The target is a secreted protein from Saccharothrix, or possibly one domain of it. Its binding site combines a helix face, several largely nonpolar strands with nearby arginines, and the adjoining loops.

Target sequence: MPPVDAECYVCSSASGERLHLWLKALPGGGVWAWLAESALPAVEFTREESDRLLTLWADLRRMLHAGESSDQLRCVVVTEVDSRQRTVLVYGLQEGFITYWRVGEPRDPVLLDLNAMDELIEAWTDVRT

The binder is a nanobody (VHH), which starts as: QVQLVESGGGLVQAGDSLRLSCAASGRTSDDRINAWFRQAPGKEREFVAAIFWSDGNTYYADSVRGRFTISKDNAKNTVNLRMNSLKSEDTAIYYCAAVRLTFGIVVQNPDDYDYWGQGTQVTVSS

A model of the two together, with the target as the first chain:
């Protein structure tokens, strides 16, 4: 069940599944993020991890806007407090869209075109403010 | 510290198959990427294949997709590369590499890998 104080960002997977990414602020400028369709728990980004993620997103968005593609896969690693678990997200850039998926799940990546990427960046930034 | 030792290289004919193995020793983490890179004479080191140890997800260079298979053996702490339908263009020194995952790792970038084997020669004659 989504938390009462979280905001929902709606997106799509590569297979066309409707996805619900729930976001809320954490103390100290972090972000709590939960993909409702995932069997894995929510991810808590520290402020530093969130800043690095936004930097990666800006770079990928710039490449996407320029019509670029890349065979390079970029990793984002988040270390969960008190769980000793590490969450790994893998980002790709294909023609027309950014993809990402979480290591340890079946591979049906989140699919972000330019508008969806802009909306995600805005939603993420708004939660932190 | 992690040590990696490749084995299985050799001389084969075009169209043959070959299996490379990479044995890891020392402190390893399930939170890592293992990869194969290769270097032909006069060329830069290029990505061949990678595997995420935790879930077994694999990634391949376009030039080898469908012909090469990377796999792991948890019990032996080894990573293997099965190479089918070998071509003369596959002639190279093959290196296994590993890195513990951190933010910003690019799977295909050899500069992001911390541990390297000494390499094993694969030669494909036509």
């Amino acid at each position: 069940m989504p938390p009462v104080d979280a905001e929902c960002y709606v997106c799509s997977s590569a297979s066309g599944e409707r996805l619900h990414l729930w976001l809320k602020a954490l103390p100290g400028g972090g972000v709590w993020a939960w993909l409702a369709e995932s069997a894995l728990p929510a991810v808590e980004f520290t402020r530093e991890e969130s800043d690095r993620l936004l930097t990666l997103w800006a770079d990928l968005r710039r490449m996407l806007h320029a019509g670029e593609s890349s065979d390079q896969l970029r990793c984002v690693v988040v270390t969960e407090v008190d769980s000793r678990q590490r969450t790994v997200l893998v980002y790709g850039l294909q023609e027309g869209f950014i993809t990402y998926w979480r290591v340890g799940e079946p591979r049906d990546p989140v699919l972000l075109d330019l508008n969806a990427m802009d909306e995600l960046i805005e939603a993420w930034t708004d939660v932190r403010t | 510290q992690v040590q990696l030792v490749e084995s299985g290289g050799g001389l084969v004919q075009a169209g043959d198959s070959l299996r490379l193995s990479c044995a890891a020793s020392g402190r390893t983490s399930d939170d890592r990427i293992n990869a194969w890179f290769r270097q032909a004479p006069g060329k830069e080191r290029e990505f061949v294949a990678a595997i995420f140890w935790s879930d077994g997800n694999t990634y391949y260079a376009d030039s080898v997709r469908g012909r090469f298979t990377i796999s792991k053996d948890n019990a032996k702490n080894t990573v293997n590369l099965r190479m089918n339908s070998l071509k003369s263009e596959d002639t190279a020194i093959y290196y296994c590499a590993a890195v513990r995952l951190t933010f910003g790792i690019v799977v295909q970038n050899p500069d992001d890998y911390d541990y390297w084997g000494q390499g094993t020669q694969v030669t494909v004659s036509s």

Residues are numbered sequentially along each chain, not by an antibody scheme. Every structure and every effect on binding here is a computational prediction, not a measurement. Each step edits the best design so far, called the template, and is compared with it.

Can you tell me whether F to Q at position 103 affects binding?

It seems to: predicted binding weakens greatly. In the binder's CDR3, F103 rests against target R52, L53 and V76, where helix meets strand. With glutamine, the binder cannot be placed reliably, which suggests that a flexible polar chain is a poor substitute for the ring.

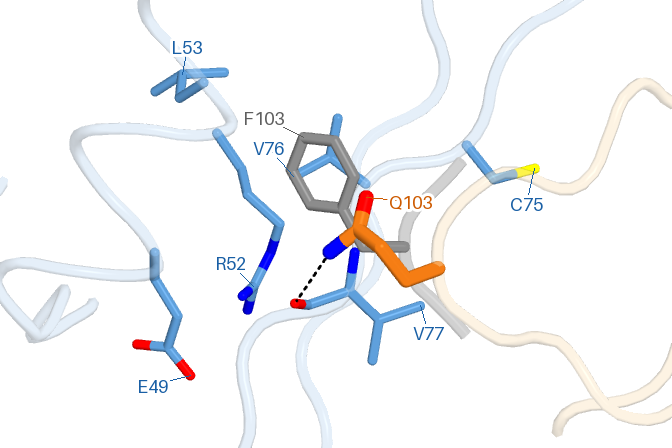
F to Q at 103 near target R52, L53 and V76, with the old side chain gray, the new one orange and target residues blue. Here and below, any dashes link polar atoms that lie close in one sampled model; only those that persist from model to model count as bonds in the text.

How would you describe the impact of D to W at position 55?

Positive, the prediction says, and W55 joins the template. This CDR2 position still touches target V103 and G104, and now reaches V88, probably covering more nonpolar surface. The aspartate's hydrogen bond to the target G104 backbone goes, but binder N57 makes one instead.

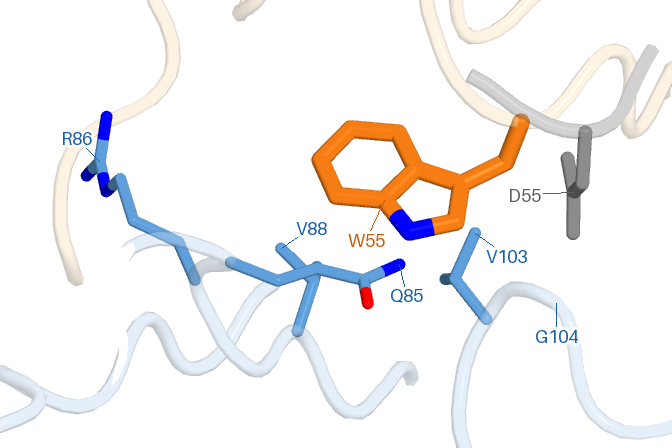
D to W at 55, with target V88, V103 and G104.

Could G to L at position 104 give the binder a tighter hold?

No, the modelled hold stays similar, and the template keeps glycine. Leucine adds a CDR3 contact with target R74 but loses glycine's backbone hydrogen bond to target C75. Neighbouring contacts also shift, so gains and losses may cancel.

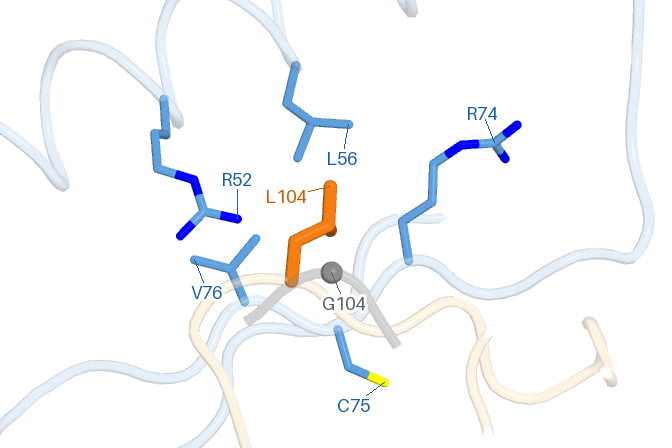
G to L at 104, with target R74, C75 and V76.

Does binding survive S to D at position 54 intact?

Yes, predicted binding is about the same. Neither residue makes lasting contact with the target from this CDR2 position, so the new charge apparently has little to act on. Serine stays.

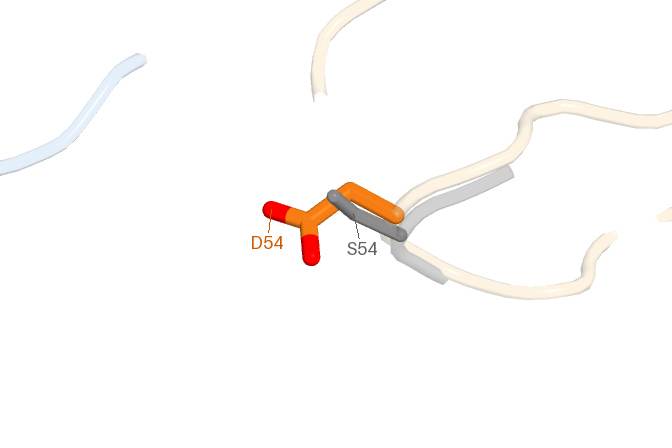
S to D at 54, with no target residue close enough to draw.

Do N to E at position 57, R to P at position 100 and G to L at position 104 together affect binding?

They seem to: predicted binding improves, and all three enter the template. In CDR2, E57 keeps asparagine's contacts with target V103 and G104, adds a hydrogen bond to W101 and lies against P106. In CDR3, P100 removes a positive charge near target R86, plausibly easing repulsion, while L104 again meets target R74. Binder D31 loses its salt bridge to R86. The leucine made little difference alone, but no single edit can be credited here.

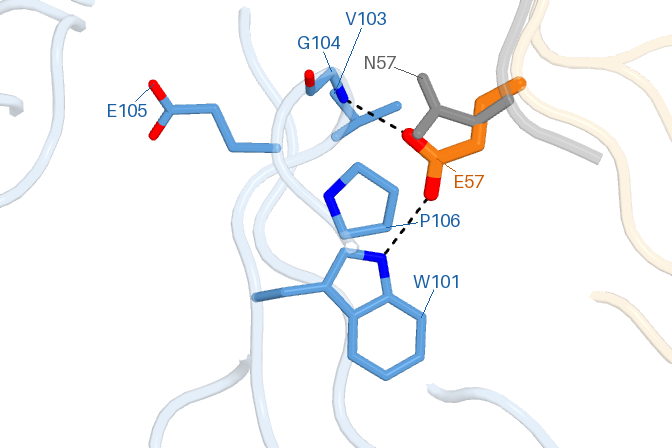
N to E at 57, with target W101, V103, G104 and P106.

What is the impact of N to G at position 109?

Negative, as computed, so asparagine stays. Neither residue has a steady target partner, and only the contact between binder E57 and target P106 disappears. The contacts explain little; glycine may make CDR3 too flexible.

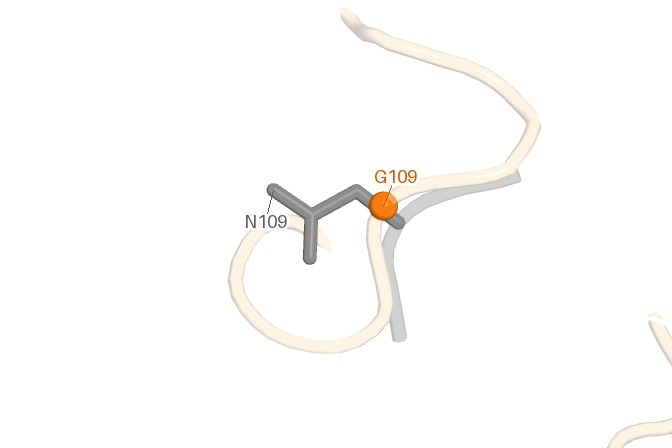
N to G at 109, with no target residue within drawing range.

Could F to W at position 52, F to W at position 103 and V to T at position 106 tighten the hold?

No, a looser hold is predicted, and none is kept. In CDR2, W52 trades target V88 for V90, while W103 and T106 keep their predecessors' partners. Binder Y59 loses touch with target W101, and binder W55 with T87. The larger rings may displace their neighbours, though the three effects cannot be separated.

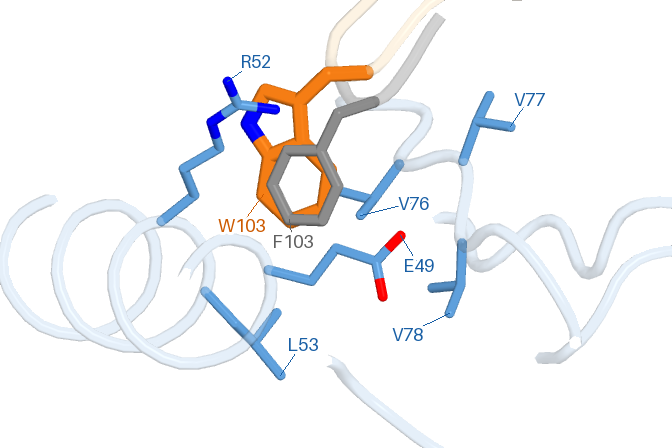
F to W at 103, with target E49, R52, L53 and V76.

Does binding come through Y to R at position 59 intact?

No, it weakens sharply in the prediction, so tyrosine stays in CDR2. Arginine still reaches target L73 and W101 but lacks the hydrogen bond to W101, and binder W55 and E57 each lose a contact. A positive charge probably suits this nonpolar patch poorly.

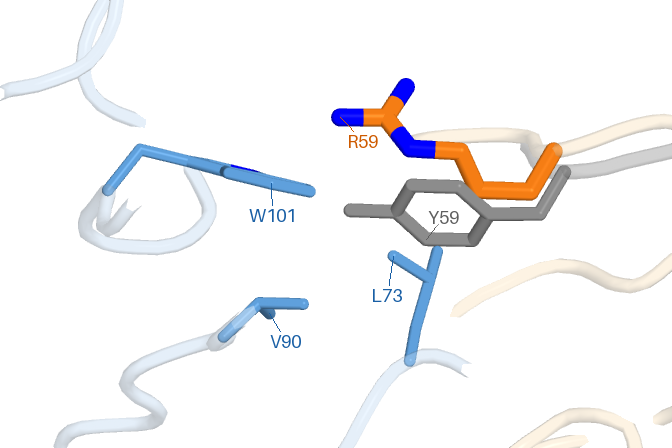
Y to R at 59, with target L73, V90 and W101.

Can you tell me whether F to Y at position 103 changes binding?

It seems to: computed binding weakens, and the edit is dropped. The backbone hydrogen bond to target V77 persists, as does contact with R52, but the ring leaves E49, L53 and V76. The added hydroxyl may be hard to accommodate there.

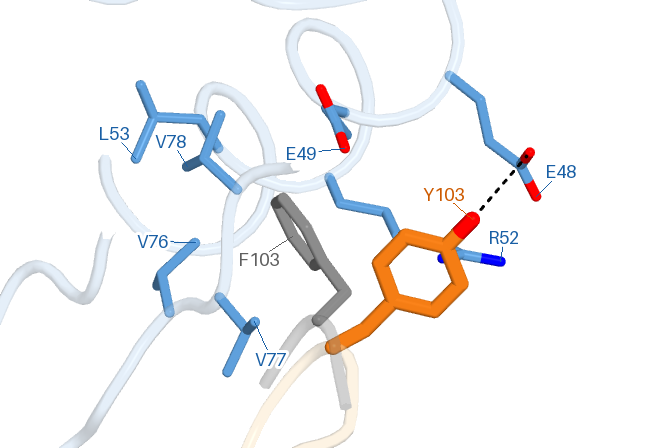
F to Y at 103, with target E49, R52, L53 and V76.

How would you describe the effect of W to N at position 55?

Strongly negative, by prediction, so tryptophan remains. It spans target R86, T87, V88 and V103, whereas asparagine only grazes V103 and G104. Binder F52 and E57 also lose contacts, suggesting that the broad ring helps seat CDR2 as a whole.

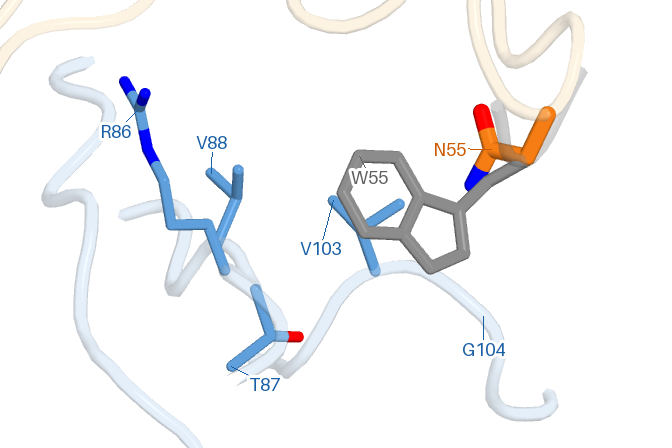
W to N at 55, with target R86, T87, V88 and V103.

Could F to E at position 103 give a tighter hold on the target?

No, the expected hold is looser, and phenylalanine stays. Glutamate forms a salt bridge with target R52 but gives up E49, L53 and V76. The charge pair apparently cannot repay the lost packing.

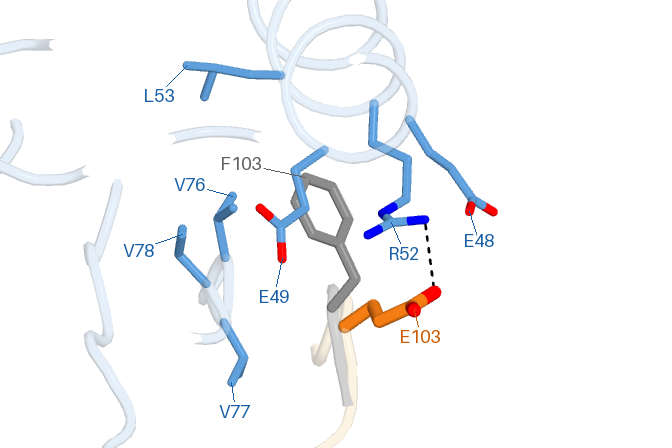
F to E at 103, with target E49, R52, L53 and V76.

Does binding survive V to T at position 107 intact?

No, predicted binding falls steeply, and the template keeps valine. Threonine preserves this CDR3 position's backbone hydrogen bond with target L73 but no longer nestles against that leucine, and several CDR2 contacts vanish. Since the two residues are similar in shape, replacing a methyl with a hydroxyl is the likely cost.

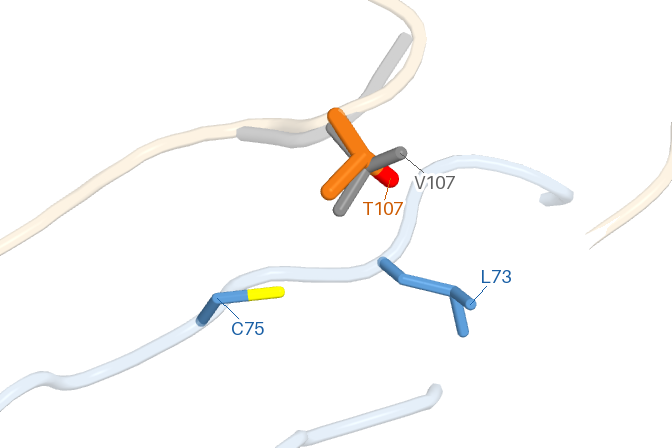
V to T at 107, with target L73 and C75.

Do Y to T at position 59, F to S at position 103 and V to T at position 106 affect binding?

They seem to: modelled binding weakens, and all are discarded. T59 keeps target L73 but loses W101, and S103 leaves the helix, merely brushing target C75 and V77. T106 gains a hydrogen bond to target R74. Losing both aromatic rings may outweigh that gain, though no edit is isolated.

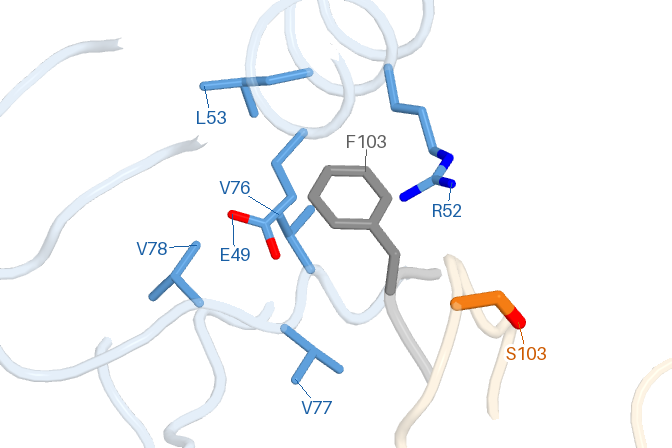
F to S at 103, with target R52, L53, V76 and V77.

What impact does I to L at position 33 have?

A positive one, as predicted, and L33 joins the template. Neither residue holds a steady target contact from CDR1, and binder Y59 even loses its packing and hydrogen bond with target W101. The contacts do not explain the gain; a change within the nanobody is one possibility.

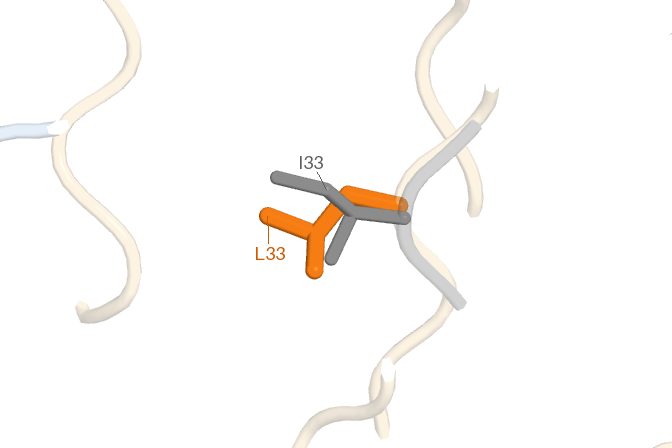
I to L at 33, with no target residue near enough to show.

Could V to I at position 107 strengthen the hold?

No, the computed hold stays similar, so valine remains. Isoleucine keeps the backbone bond and packing with target L73 and also reaches C75. Nonpolar character seems to matter more here than extra size.

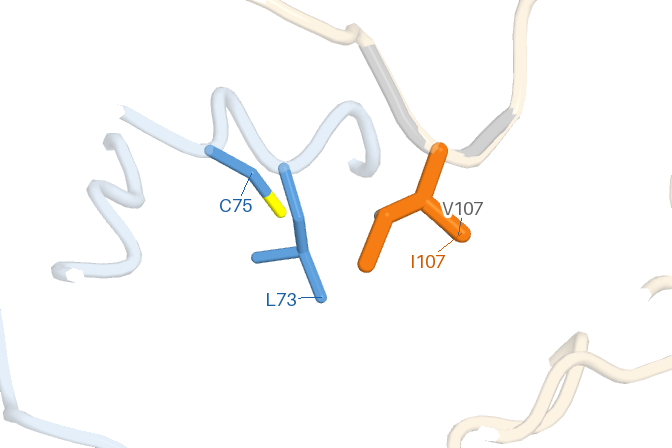
V to I at 107, with target L73 and C75.

Does binding stay intact with V to K at position 106?

No, it is predicted to weaken, and the edit is not kept. Like valine, lysine lies against target Q72, but it brings a positive charge close to target R74. That repulsion probably outweighs a new salt bridge between binder E57 and target R107.

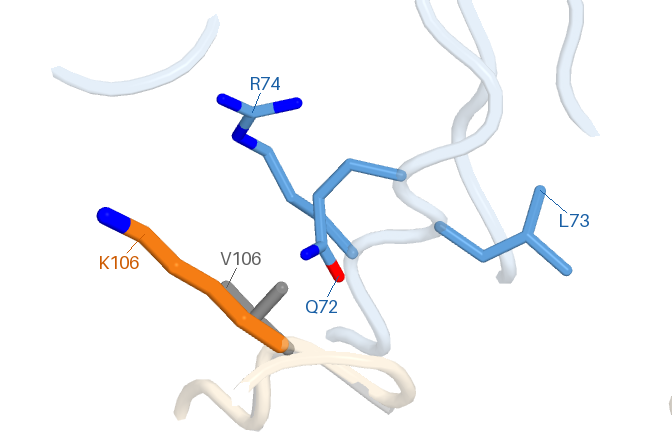
V to K at 106, with target Q72, L73 and R74.

The best design carries L33, W55, E57, P100 and L104. It is predicted to bind far better than the starting design, with a confidently modelled interface.

Final sequence: QVQLVESGGGLVQAGDSLRLSCAASGRTSDDRLNAWFRQAPGKEREFVAAIFWSWGETYYADSVRGRFTISKDNAKNTVNLRMNSLKSEDTAIYYCAAVPLTFLIVVQNPDDYDYWGQGTQVTVSS

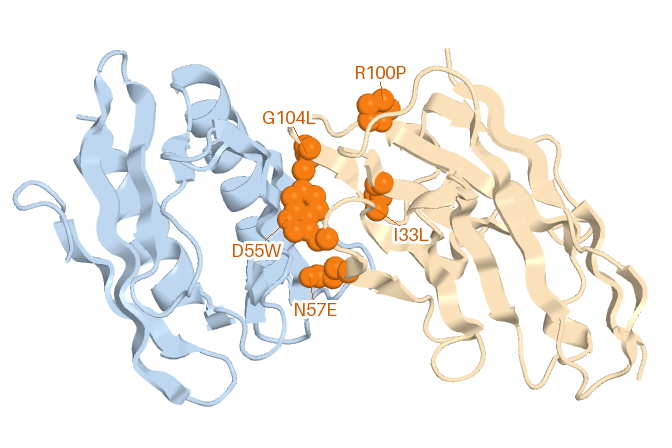
The final complex, with the target pale blue, the binder pale orange and side chains that differ from the start as orange spheres.

What does this target want from a binder?

The predictions favor a CDR3 whose backbone, at positions 103, 105 and 107, pairs with target V77, C75 and L73. Along that stretch, they prefer phenylalanine at 103, between helix and strand, and nonpolar valine or isoleucine at 107. In CDR2 they favor tryptophan at 55, alongside F52 over target V88 and V103, and tyrosine at 59 beside target L73. Binder E57, P100 and L104 are favored as a set, and L33 for reasons the contacts leave open.

They argue against polar replacements at binder positions 55, 103 and 107, positive charges at 59 and 106, and glycine at 109.